A binder for this site on the STAS/SEC14 domain-containing protein from Paenibacillaceae faces a mixed chemical problem. The target's strands present methionine, leucine, tyrosine and valine side chains close to glutamates, so covering the greasy surface also takes water away from charges that then need partners. All structures and binding outcomes here are computed predictions, with nothing measured at the bench.

The target sequence: MLYFESKHGVVSWDENLQSVLVEWKGFAYGEEFKSILLQGAELLKQMGGSRVLMDTRQGSAIKAEDKTWIGEFFVRRAYESGLRRLAMLEPASMVAKLSVTRTVSGLGSLPYLQENFTDWDEAVEWLSVTPKPALAIS

The starting binder, a nanobody: QVQLVESGGGLVQAGGSLRLSCAASGFTSGHTTIAWFRRAPGKEREFVAAINLNSGNTFYTDSVKGRFTISRDHAKNTVSLQMNSLRPEDTAVYYCATKKPRDIEAYWGQGTRVTVSA

Co-folded model of the target and the binder:
């Protein structure tokens, strides 16, 4: 179910996976970057879901200001929207992969489970596991 | 290829009704969902409603719940949007769209204009 499309991102609901799918294409930053992620969290909340597949294979690097915004705002917003399990398909580009890897490692302890994958089927298999309650993070 | 053609737009007074149609062709396996979007003057496209063509499941944005109904006609291979209790803020170009789950490419119709006068 297509929910949102911008120049550099697409947000949809996958009924088979019971998950929000966020697909990145090219370099998103600033208002567009925030809009893509916030639309994903809003769709997750409206569907009563807990799972996101973050497909960054065609995506680019993350701008420094956007990395800060993820850590200071989006992680909490995503958890409050119901997120418990996030599978990330890593970028194909080495530069983008390093940027995404550094962003994720820089977030520290997360209130939800997150894993990185290069293979779609492995990501989907991991994502389909019945969620366990996340440990409380003060 | 996938082709989507909207029809049924027009001018209507506030409180009135319109029925939009989306004629779909060229679908492959995986094109299981049709969504309606709208673009108001000076604004971004926004999601309105969607239907899964296999399950019949529907979804609506909050601002149209209870006023709009999305449905399908299997015989005509069309999806319709019944719009009741129309308001001036519903004025927009309305588009139908579809996307396969694993394909980032989405397909859009040309749009049909809906104008709701006060």
């Amino acid at each position: 179910m297509l929910y949102f499309e911008s120049k550099h991102g697409v947000v949809s609901w996958d009924e088979n996976l019971q998950s929000v799918l966020v697909e990145w294409k090219g370099f998103a930053y600033g208002e567009e970057f925030k809009s893509i992620l916030l639309q994903g969290a809003e769709l997750l909340k409206q569907m009563g879901g807990s799972r996101v597949l973050m497909d960054t294979r065609q995506g680019s690097a993350i701008k420094a200001e956007d990395k800060t915004w993820i850590g200071e705002f989006f992680v909490r917003r995503a958890y409050e929207s119901g997120l418990r399990r996030l599978a990330m398909l890593e970028p194909a580009s080495m530069v983008a992969k390093l940027s995404v890897t550094r962003t994720v490692s820089g977030l520290g302890s997360l209130p939800y489970l997150q894993e990185n994958f290069t293979d779609w089927d492995e990501a989907v298999e991991w994502l389909s596991v019945t969620p366990k309650p996340a440990l409380a993070i003060s | 290829q996938v082709q989507l053609v909207e029809s049924g737009g027009g001018l209507v007074q506030a409180g009135g009704s319109l029925r939009l149609s989306c004629a779909a062709s060229g679908f492959t396996s995986g094109h299981t969902t049709i969504a309606w979007f709208r673009r108001a003057p000076g604004k971004e496209r926004e999601f309105v409603a969607a239907i899964n063509l296999n399950s019949g499941n529907t979804f609506y944005t909050d601002s149209v719940k209870g006023r709009f109904t999305i449905s399908r006609d299997h015989a005509k291979n069309t999806v319709s949007l019944q719009m009741n209790s129309l308001r001036p803020e519903d004025t927009a170009v309305y588009y139908c769209a579809t996307k396969k789950p694993r394909d980032i490419e989405a397909y859009w119709g040309q749009g049909t204009r809906v104008t709701v006068s006060a």

Numbering runs sequentially along each chain rather than by an antibody scheme. In the starting model, the binder's framework residues F37, F47 and W108 cover the target's M1, L2 and Y3. Of the binder's variable loops, CDR2 hydrogen bonds to target E15, and CDR3 lies across target V10, E23 and K25. Each mutant is made from the best design so far, the incumbent, and compared with it.

With D103→N, the binder is expected to bind far less tightly. In CDR3, D103 only grazes target E23, yet the mutant has no reliably modelled complex. Removing a negative charge near a glutamate might seem helpful, and the contacts do not explain the loss.

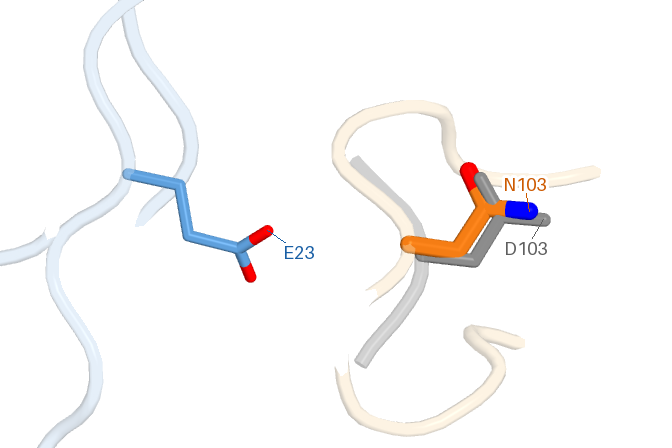
D103→N is shown beside target E23, with the old side chain gray, the new one orange and target residues blue. In every panel, a dashed line is a polar contact in that particular model; some don't hold up in repeat predictions, and the text doesn't count them.

Taken alone, K99→T is predicted to weaken binding greatly. K99 in CDR3 rests against target L2 and V10 and forms a salt bridge with E23, whereas the mutant cannot be placed with confidence. Threonine is short and neutral, so it probably replaces neither the packing nor the charge pair.

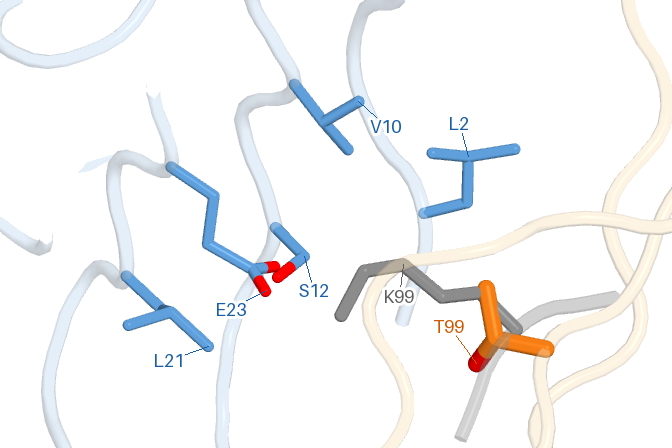
K99→T is overlaid on the earlier pose, near target L2, V10 and E23.

With S55→I in place, the binder falls far behind the incumbent in the predictions. S55 in CDR2 brushes target E15, and the mutant's position is uncertain. A branched hydrocarbon may be a poor neighbor for a carboxylate that the loop otherwise meets with polar groups.

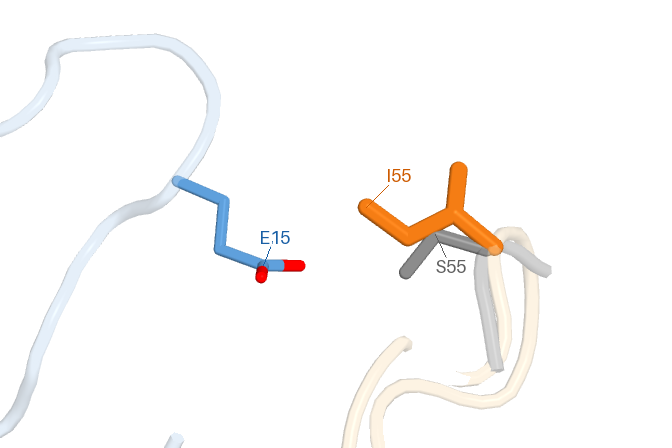
S55→I is overlaid on the earlier pose, beside target E15.

Relative to the incumbent, R102→H/D103→R/I104→F seems to strongly disfavor the modelled complex. In the original CDR3, R102 leans on target W120, D103 is near target E23, and I104 covers target V10, E23 and K25. No convincing arrangement emerges for the mutant, and with charge and shape changing together, no single substitution can be blamed.

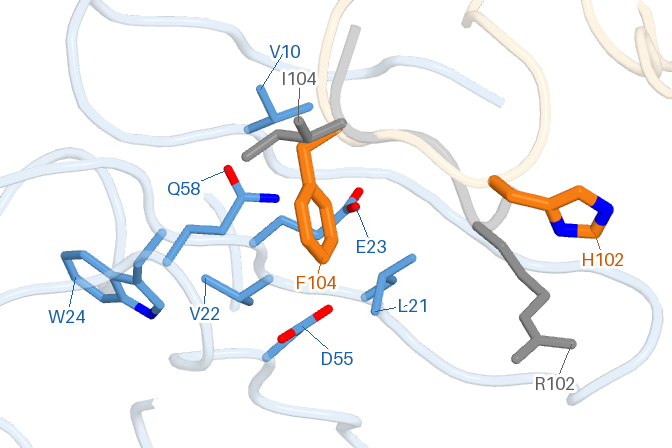
I104→F and R102→H are overlaid on the earlier pose, near target V10, E23 and D55.

For the binder carrying P101→G/R102→G/I104→Y, predicted association is heavily disfavored. P101 only skims target D14, but proline restrains a backbone, whereas glycine frees it. The mutant has no dependable docking, perhaps reflecting a looser CDR3, the loss of arginine against target W120, or tyrosine's bulk.

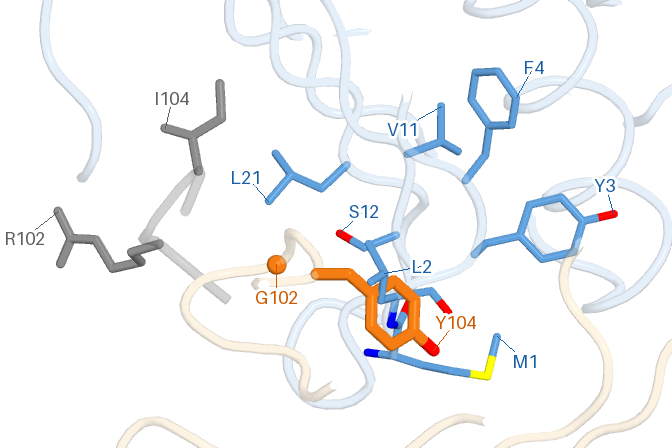
I104→Y and R102→G are overlaid on the earlier pose, with target L2, F4 and S12.

With T33→S, the binder is expected to bind more tightly, and this mutant becomes the incumbent. T33 in CDR1 presses on target M1, while serine makes only light contact with M1 and L2. Dropping a methyl group while keeping the hydroxyl may ease crowding around the target's N-terminus, so less contact need not mean a poorer fit.

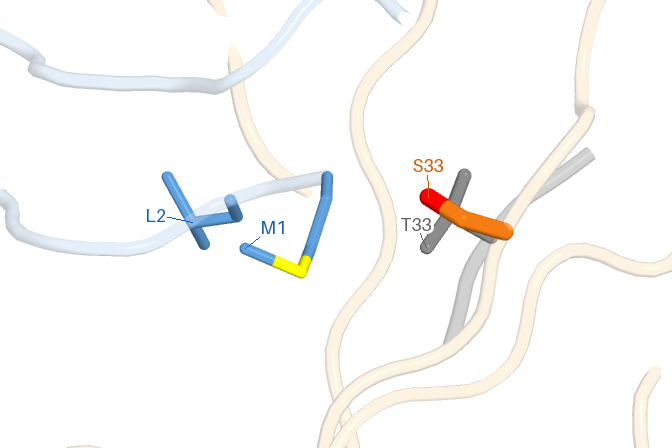
T33→S is shown with target M1 and L2.

The A97→W/R102→Y/I104→W mutant is predicted to bind far less tightly than the incumbent. In that incumbent, A97 lies just within reach of target L2, and R102 now pairs with target D121 as well as touching W120. The mutant yields no trustworthy complex. Its aromatic rings may overcrowd CDR3, and tyrosine cannot make that salt bridge.

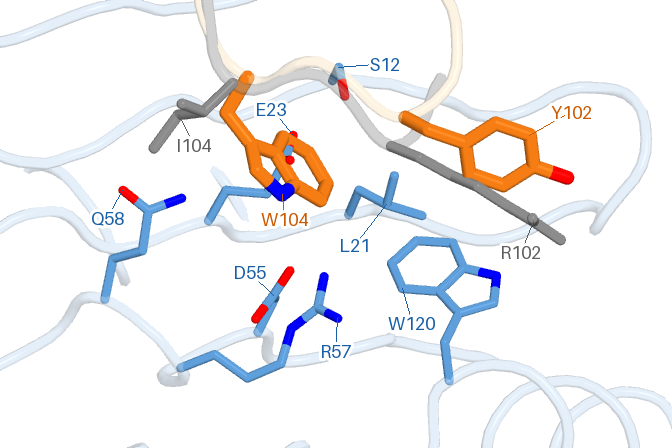
I104→W and R102→Y are overlaid on the earlier pose, near target E23, R57 and W120.

With A50→W in place, the binder underperforms the incumbent by a wide computed margin. The methyl group of A50 in CDR2 already meets target M1. The mutant's placement is unresolved, plausibly because an indole ring needs the space that the methionine occupies.

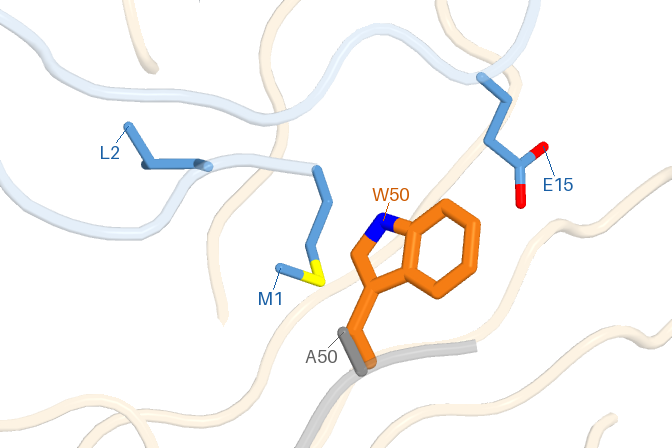
A50→W is shown with target M1, L2 and E15.

Relative to the incumbent, R102→I is predicted to disfavor complex formation sharply. Arginine can both lie against target W120 and pair with D121, and with isoleucine no clear binding mode appears. This single substitution suggests that hydrophobicity cannot stand in for arginine's reach and charge.

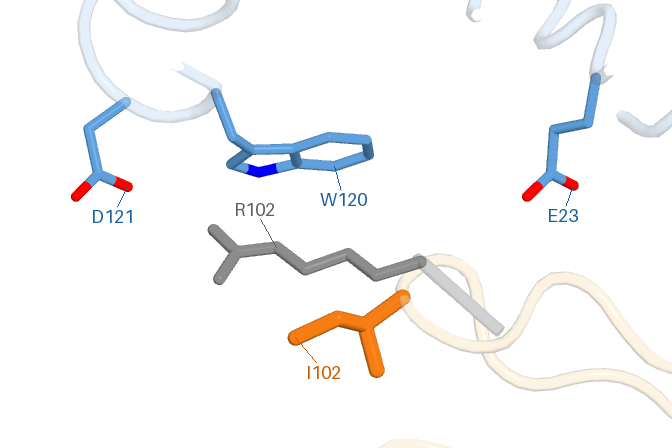
R102→I is shown with target E23, W120 and D121.

For the binder carrying A106→V, predicted association is favored, and the substitution joins T33→S in the incumbent. A106 in CDR3 hardly reaches target L2 and E5, while valine sits against both and also V10. The binder's K99 gives up its contact with L2, but filling this small gap apparently outweighs that loss.

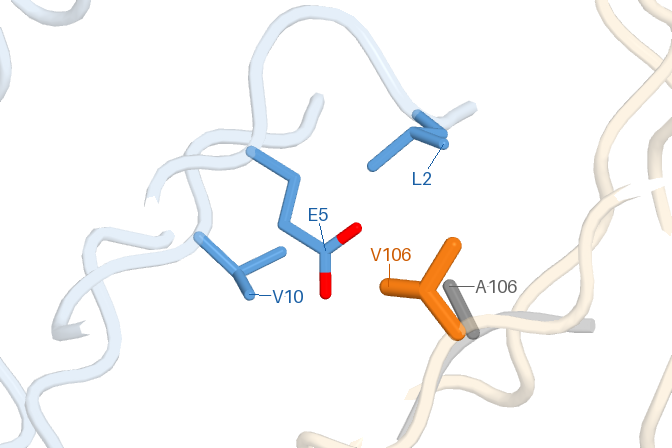
A106→V is shown with target L2, E5 and V10.

With I104→W, the binder is expected to bind less tightly. I104 now contacts target V10, E23, W24 and K25, and tryptophan keeps these while adding H8 and G9. The contacts alone do not explain the decline, though the larger ring may strain the loop.

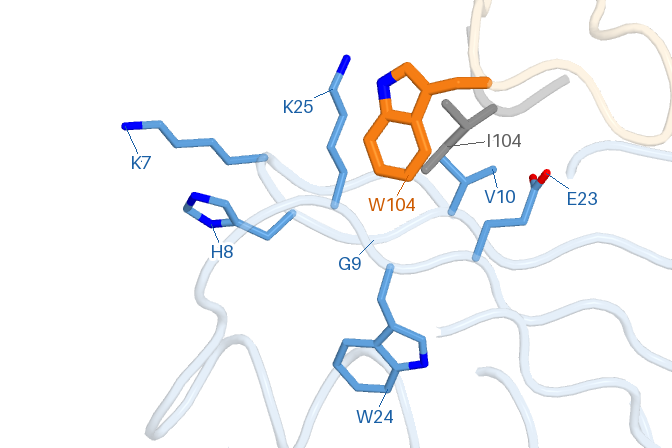
I104→W is shown with target H8, G9, V10, E23 and K25.

Taken alone, A35→F gives much weaker predicted binding. A35 in CDR1 makes glancing contact with target L2, which could suggest room to grow. The mutant finds no well-defined position, however, so any space there is probably too small for a phenyl ring.

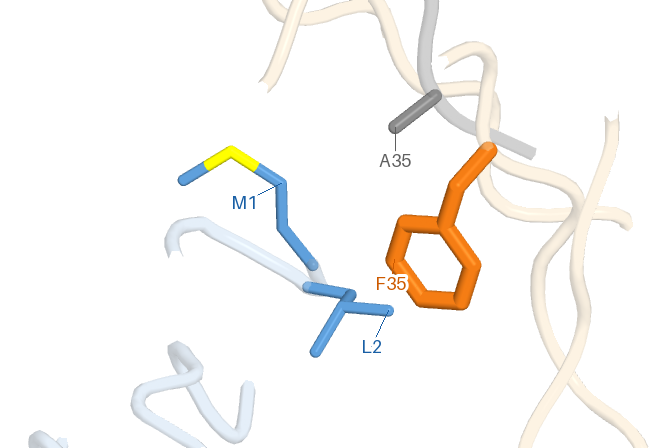
A35→F is shown with target M1 and L2.

With I104→L in place, the binder is predicted to underperform the incumbent. Leucine retains target E23 and K25 and reaches Q58, but loses V10 and W24. Because the two side chains are isomers, the difference likely comes from shape, with branching close to the backbone fitting better.

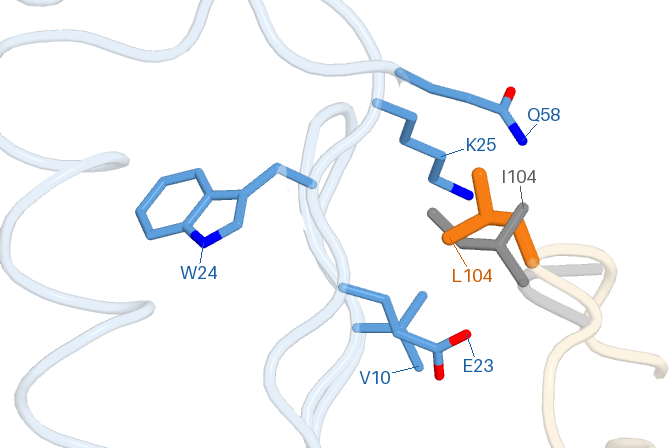
I104→L is shown with target V10, E23, W24, K25 and Q58.

Relative to the incumbent, A50→F/N57→K/I104→E seems to strongly disfavor the computed complex. Beforehand, A50 meets target M1, N57 hydrogen bonds to target E15, and I104 lies against target E23. The mutant's contacts cannot be read reliably. Crowding at M1, a lost hydrogen bond and repulsion between glutamates are all possible causes.

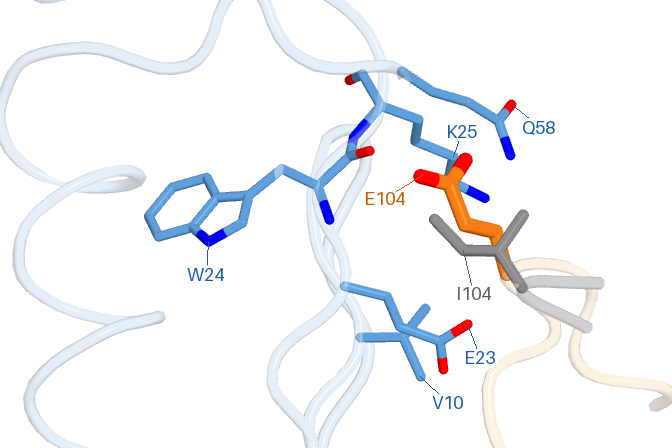
I104→E is overlaid on the earlier pose, near target V10, E23 and K25.

For the binder carrying F59→Q, modelled association is disfavored. F59 in CDR2 spans target M1 and the helical residues Q46 and M47. Glutamine keeps the methionines but loses Q46, and its polar amide probably suits those sulfur-containing side chains less than an aromatic face does.

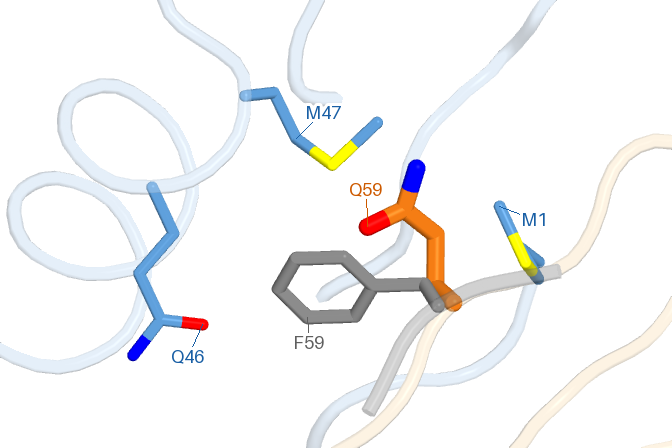
F59→Q is shown with target M1, Q46 and M47.

With A35→I/F59→H/I104→E, the binder is expected to bind far less tightly. These substitutions add bulk near target L2, put a more polar ring by target M1 and M47, and bring an acid toward target E23. No credible complex results, and the effects cannot be separated, since I104→E again comes with other changes.

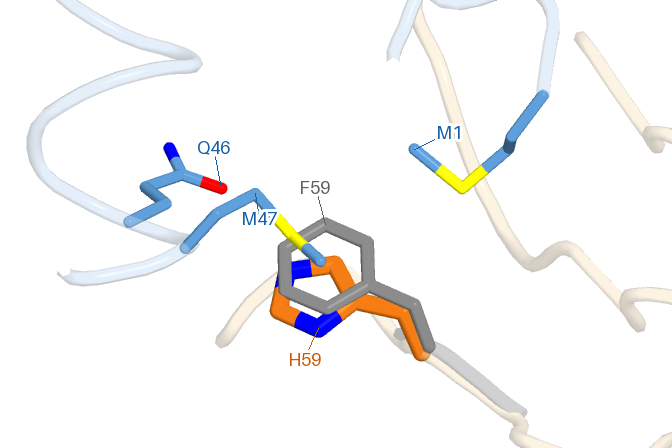
F59→H is overlaid on the earlier pose, near target M1, Q46 and M47.

Taken alone, N57→Y is predicted to loosen binding. This CDR2 position trades its hydrogen bond to target E15 for contact with target M47, and the binder's F47 stops resting on target M1. The new packing apparently does not repay those losses.

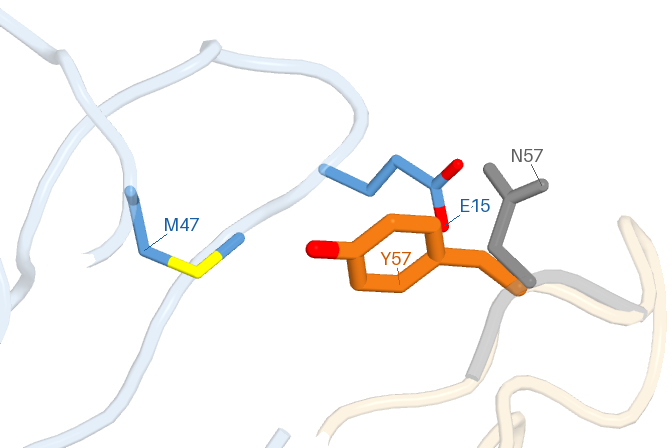
N57→Y is shown with target E15 and M47.

With K100→E/D103→S/I104→P in place, the binder outperforms the incumbent in the predictions and replaces it. Position 100 has no persistent target contact before or after. S103 makes a backbone hydrogen bond to target E23, which aspartate only grazed. P104 keeps target V10, E23 and K25, exchanges W24 for Q58, and adds a backbone hydrogen bond to K25. Nearby, the binder's R102 gains a backbone hydrogen bond to target R57 and recovers the salt bridge to D121 seen earlier. Proline may hold CDR3 in a shape that presents its backbone to the target, but no mutant isolates its contribution.

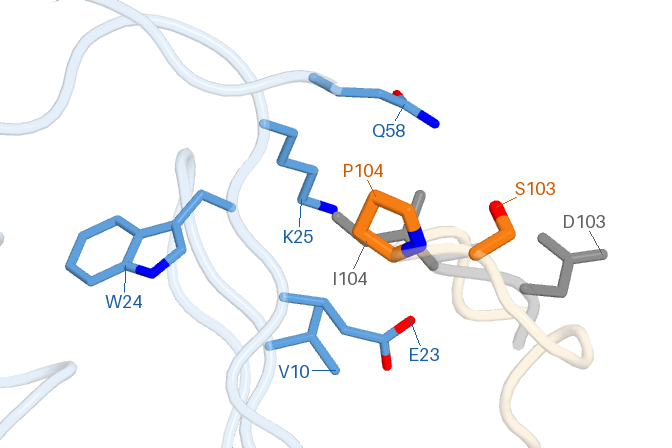
I104→P and D103→S are shown with target V10, E23, K25 and Q58.

The best design overall carries T33→S/K100→E/D103→S/I104→P/A106→V. It is predicted to bind far better than the starting nanobody, with a confidently modelled interface.

Its sequence: QVQLVESGGGLVQAGGSLRLSCAASGFTSGHTSIAWFRRAPGKEREFVAAINLNSGNTFYTDSVKGRFTISRDHAKNTVSLQMNSLRPEDTAVYYCATKEPRSPEVYWGQGTRVTVSA

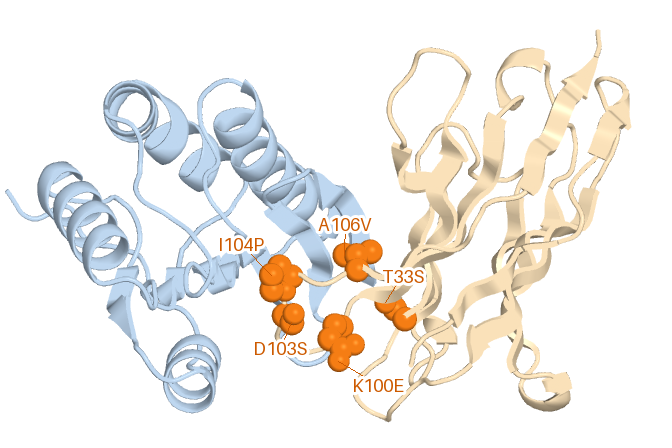
The whole final complex shows the target in pale blue and the binder in pale orange, with side chains that differ from the start as orange spheres.

The predictions favor a binder that surrounds the target's N-terminus with aromatic rings while leaving it room. Binder F37, F47 and W108 cover target L2 and Y3, although none of these was varied, and F59 bridges target M1, Q46 and M47. Small residues are preferred nearby: binder A35, A50 and S33, which in the final model hydrogen bonds to the backbone of target M1. At binder position 106, the modest step up to valine is favored.

The target's acids are best met by polar or positive partners. Binder N52, S55 and N57 hydrogen bond to target E15, K99 pairs with target E23, and R102 pairs with target D121 while lying against W120. Along target E23 and K25, the predictions favor the backbone hydrogen bonds of binder S103 and P104, tested only together and with E100. They argue against large rings at binder positions 35, 50 and 104, hydrophobic replacements beside target E15, glutamine in place of the ring at binder position 59, and giving up the long, positive side chains at 99 and 102.